Client: An arginine stands out on the helical face of my target, with several of my nanobody's side chains gathered around it. The target is 5-carboxymethyl-2-hydroxymuconate isomerase from Paracoccaceae, possibly one domain of it.

Target sequence: MANVKFFIDAALMREKDAALDGLLAQTRALLCARLDIPEAACQFVAIGVRSLADQPAVNIEISLLPKPDRTAEKLRSLCEDARDIATRILSAHTAVRCAQLDAATYIAIK

Starting nanobody: QVQLQESGGGLVQAGGSLRLSCAASGSTSGIRFMGWYRQAPGKQREFVAISMKLTPIYAGSVKGRFTISRDNAKNTVYLQMNSLEPEDTAVYYCNVFVGEKNYWGQGTQVTVSA

Consultant: That is the target's R88, numbering each chain sequentially rather than by an antibody scheme. The site also offers nonpolar A29, L30 and I85, polar Q26 and S77, basic R34, and acidic E80, D81 and D84. Every structure and binding verdict here is computed, not measured. Each variant is compared with its parent, the best design so far.

Client: Does I to W at position 57 weaken or strengthen the binder's predicted grip?

Consultant: It weakens it greatly, by prediction. I57, in CDR2, rests against the target's A29 and L30, while the W variant has no reliable pose. The large ring may not fit against that helix.

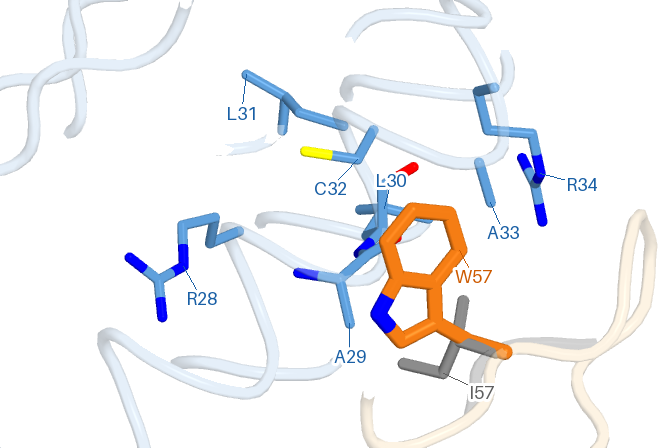
I to W at position 57, laid onto the parent's pose near target A29 and L30, with the old side chain gray, the new one orange and target residues blue. These views use one predicted model apiece and draw its polar contacts as dashes; the text counts only contacts that most of the models share.

Client: Would T to L at position 55 compromise the modelled hold?

Consultant: Unlikely; the predicted hold stays about the same. T55, in CDR2, only grazes the target's R34, and L grazes A33 and R34. The added nonpolar surface seems to find little to cover, so the parent stays.

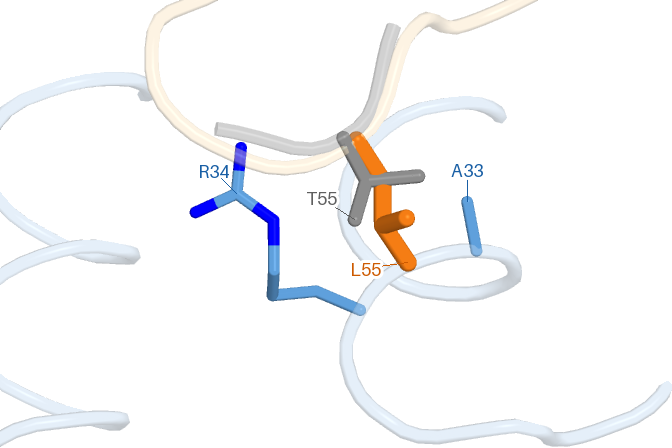
T to L at position 55, with target A33 and R34.

Client: Is the variant with R to W at position 32 expected to bind less well than the parent?

Consultant: Yes, it is predicted to bind far less well. R32, in CDR1, forms salt bridges with the target's D81 and D84, though it also lies near the like-charged R83. With W, no dependable pose emerges. Lost charge, added bulk or both could be responsible.

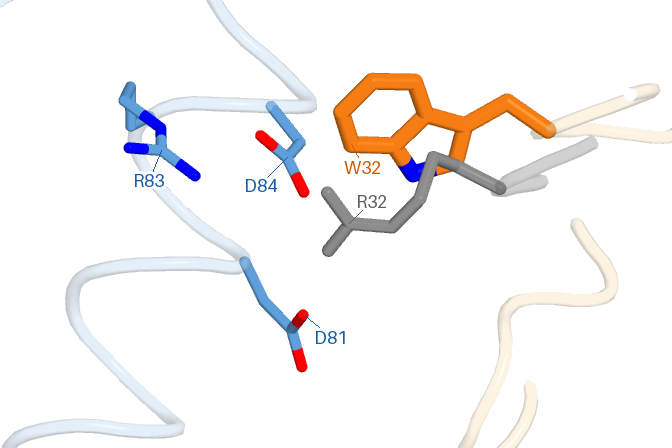
R to W at position 32, with target D81, R83 and D84.

Client: True or false: M to N at position 52 is predicted to favor binding.

Consultant: False; it is predicted to disfavor binding. M52, in CDR2, nestles against the target's L30, D81 and I85, and the N variant cannot be placed with confidence. A short, polar amide is probably a poor substitute for a flexible, greasy chain between two nonpolar residues.

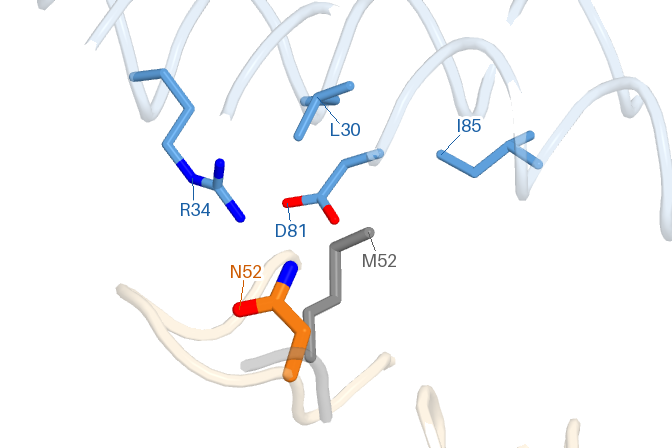
M to N at position 52, with target L30, D81 and I85.

Client: True or false: F to K at position 33, with T to S at position 55, is predicted to make a weaker binder.

Consultant: True, much weaker in the prediction. F33, in CDR1, lies against the target's D84, I85 and R88, while T55 just brushes R34. The variant has no trustworthy pose. A positive K beside R88 could be repelled, but neither swap can be blamed alone.

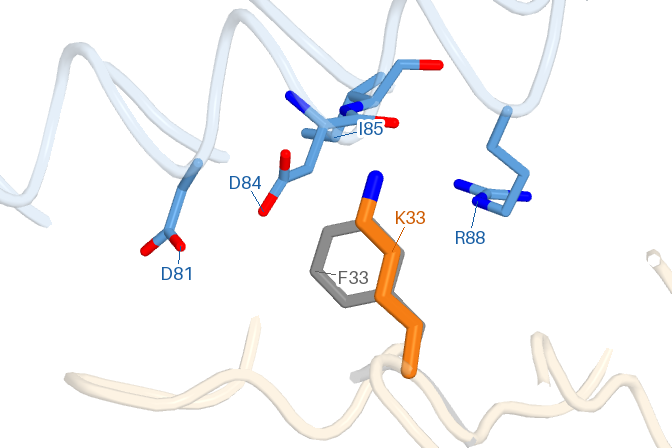
F to K at position 33, laid onto the parent's pose, with target D84, I85 and R88.

Client: Does P to T at position 56, with F to Y at position 97, loosen or tighten the computed grip?

Consultant: It tightens the predicted grip, and this becomes the parent. Position 56, in CDR2, skims the target's A33 either way. In CDR3, F97 leans on R88, whereas Y97 reaches both R88 and D84. The binder's N95 also gains a hydrogen bond to R88. A ring with a polar tip may suit those charged neighbors, but the swaps share the credit.

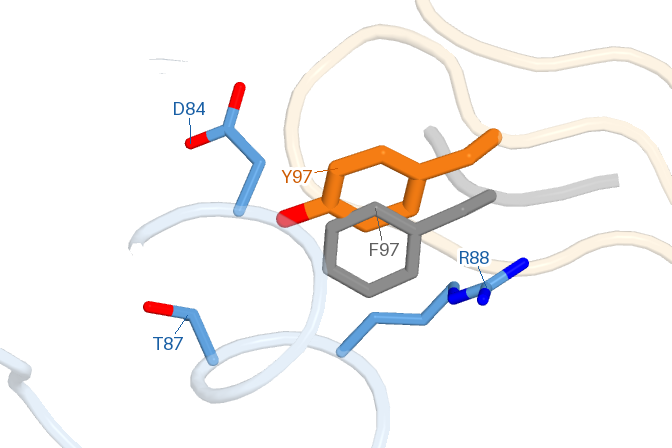
F to Y at position 97, with target D84, T87 and R88.

Client: Would F to G at position 33 compromise the modelled hold?

Consultant: Yes, severely, according to the prediction. The ring covers the target's D84, I85 and R88, while G makes no lasting contact. The binder also loses R32's salt bridge to D81 and N95's hydrogen bond to R88. Removing the side chain probably leaves a gap and unsettles its neighbors.

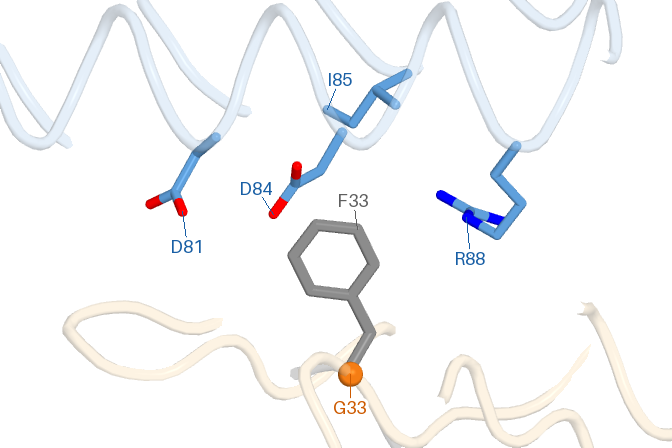
F to G at position 33, with target D84, I85 and R88.

Client: Is the variant with L to F at position 54 predicted to bind less well than the parent?

Consultant: No, better binding is predicted, so F54 is carried forward. In CDR2, L54 sits against the target's R34. F54 instead lies along S77, E80 and D81, and its backbone hydrogen-bonds to D81. The binder's K53 gains a salt bridge with E80, and T55 gains contact with L30 and a backbone hydrogen bond to D81. The ring seems to seat the loop against the acidic helix, outweighing the loss of the R32 bridge to D81 and the N95 bond to R88.

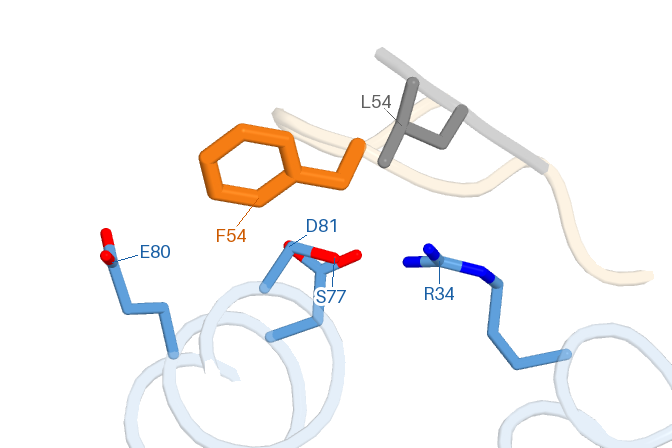
L to F at position 54, with target R34, S77, E80 and D81.

Client: True or false: relative to that parent, F to E at position 54 is expected to favor binding.

Consultant: False; computed binding declines. E54 forms a salt bridge with the target's R34 and a hydrogen bond to S77, and the binder's N95 regains its bond to R88. But the ring's contacts with E80 and D81 go, along with K53's bridge and T55's links to L30 and D81. An acid is plausibly unwelcome beside two target acids.

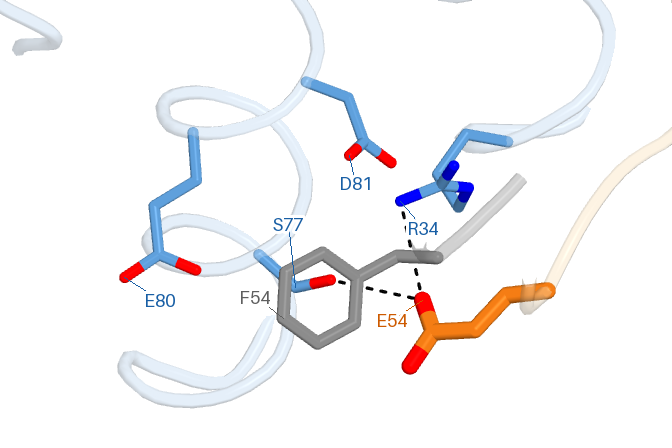
F to E at position 54, with target R34, S77, E80 and D81.

Client: True or false: I to D at position 50 is expected to weaken the binder.

Consultant: True, its predicted binding is weaker. I50, in CDR2, rests on the target's Q26, whereas D50 forms a salt bridge with R88. The binder's R32 regains D81 and avoids R83, and Y97 picks up contact with D84. However, framework Y37 loses its hydrogen bonds to Q26 and R88. The new charge pair apparently costs more in existing contacts than it supplies.

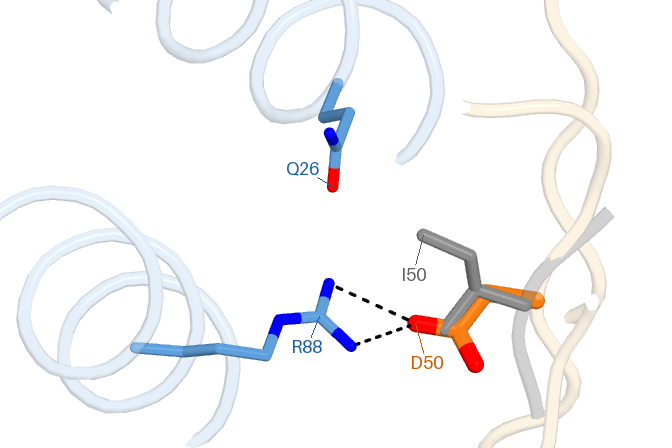
I to D at position 50, with target Q26 and R88.

Client: Does F to E at position 33 weaken or strengthen the predicted grip?

Consultant: It strengthens the modelled grip, and E33 joins the parent. F33 by now contacts the target's D84 and R88. E33 still lies against R88 and adds a salt bridge to it, despite the like charge of nearby D84. Glutamate seems long enough to preserve the contact that G loses, and here the new bridge leaves Y37's bonds intact.

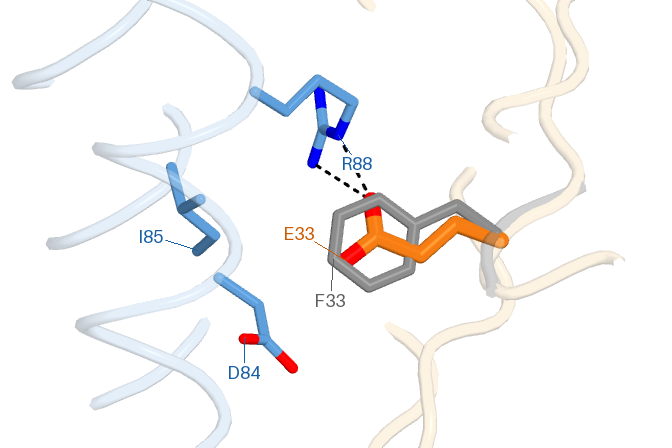
F to E at position 33, with target D84, I85 and R88.

Client: Would Y to E at position 97 compromise the computed hold?

Consultant: Yes, the predicted hold loosens. Y97 presses against the target's R88, which E97 hardly reaches. The binder's E33 also stops nestling against R88, and N102 loses its hydrogen bond to that residue's backbone. A broad ring probably supports this cluster better than another acid does.

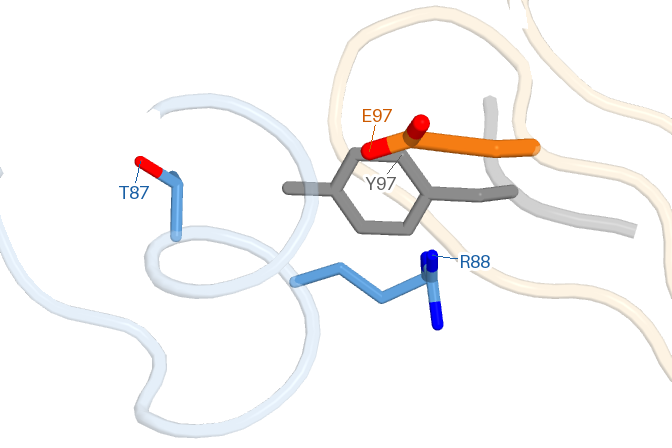
Y to E at position 97, with target T87 and R88.

Client: Is the variant with R to M at position 32 expected to bind less well?

Consultant: No, comparable binding is expected, and the parent keeps R32. Its salt bridge with the target's D84 gives way to a faint touch from M. The charge therefore looks dispensable in this parent. That hints that bulk is the trouble with W, although that swap has a different parent.

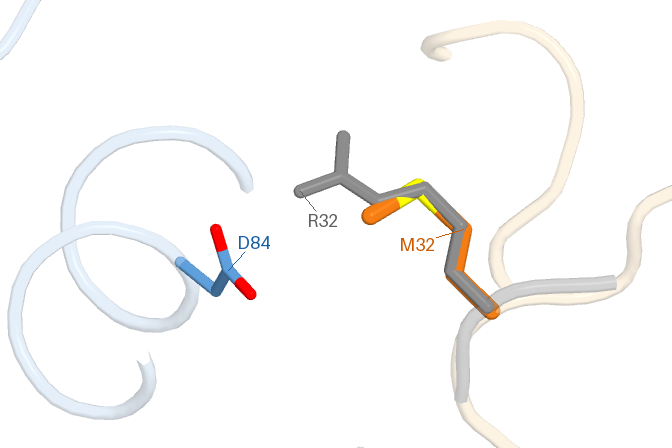
R to M at position 32, with target D84.

Client: True or false: Y to K at position 97 is expected to favor binding.

Consultant: False; it is predicted to disfavor binding strongly. Y97's contact with the target's R88 gives way to a complex with no credible pose. K both removes the ring and brings a positive charge near the arginine, which may be why it fares worse than E.

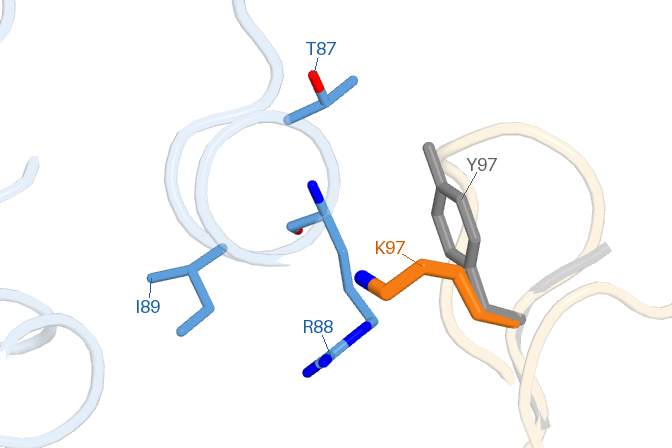
Y to K at position 97, laid onto the parent's pose, with target T87, R88 and I89.

Client: True or false: F to V at position 54 is predicted to make a weaker binder.

Consultant: True, far weaker by prediction. Where F54 lies along the target's S77, E80 and D81, V only grazes R34, S77 and D81. The binder's K53 again loses E80, and T55 loses its links to L30 and D81. Being nonpolar is apparently insufficient without the ring's reach and flat face.

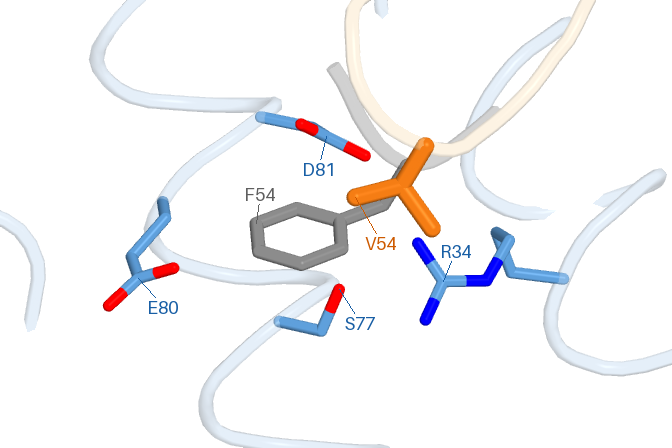
F to V at position 54, with target R34, S77, E80 and D81.

Client: Does F to L at position 54, with N to S at position 102, weaken or strengthen the modelled grip?

Consultant: It sharply weakens the computed grip. L54 gives up the ring's contacts and merely brushes the target's R34 and S77. In CDR3, N102 touches R88 and hydrogen-bonds to its backbone, while the shorter S keeps no stable contact. Also lost are E33's close fit against R88, K53's bridge to E80 and T55's backbone bond to D81. The earlier comparison of L with F suggests position 54 contributes, but the share due to S102 is unknown.

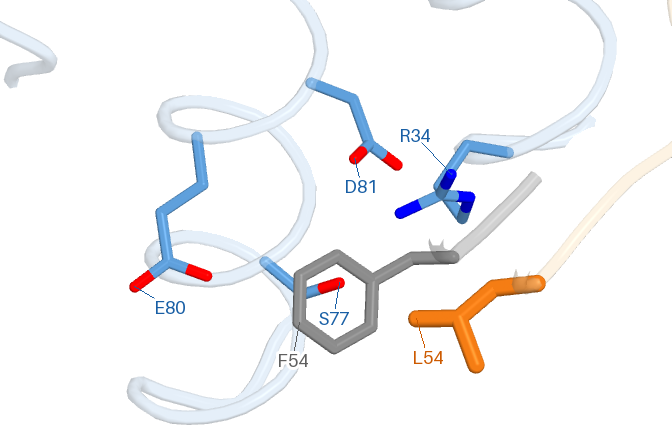
F to L at position 54, with target R34, S77, E80 and D81.

Client: Which design is best overall?

Consultant: The one carrying F to E at position 33, L to F at position 54, P to T at position 56 and F to Y at position 97. It is predicted to bind far better than the start, with a confidently modelled interface.

Final nanobody: QVQLQESGGGLVQAGGSLRLSCAASGSTSGIREMGWYRQAPGKQREFVAISMKFTTIYAGSVKGRFTISRDNAKNTVYLQMNSLEPEDTAVYYCNVYVGEKNYWGQGTQVTVSA

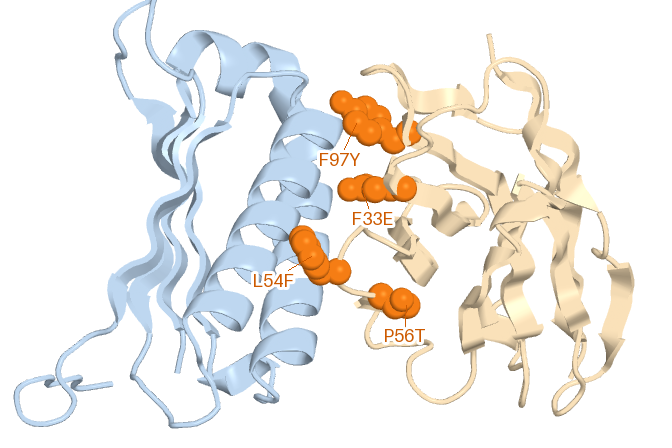
The whole final complex, with the target pale blue, the binder pale orange and the side chains that differ from the start as orange spheres.

Client: So what does this target want from a binder?

Consultant: The predictions favor surrounding the target's R88 with an acid at binder position 33, an aromatic ring at 97, and the hydrogen bonds of Y37 and N102. They favor F at 54, along the target's S77, E80 and D81, with binder K53 and T55 securing the same loop. They also favor keeping nonpolar I50, M52 and I57 over the target's Q26, A29, L30 and I85. Position 32 tolerates M, and 55 tolerates L in the starting design, though its T later makes hydrogen bonds to R34 and D81.

They disfavor W at 32 or 57, G and possibly K at 33, N at 52, either charge at 97, and smaller or acidic residues at 54. A new salt bridge, as with D50 or E54, is predicted to be a poor trade when it displaces established contacts.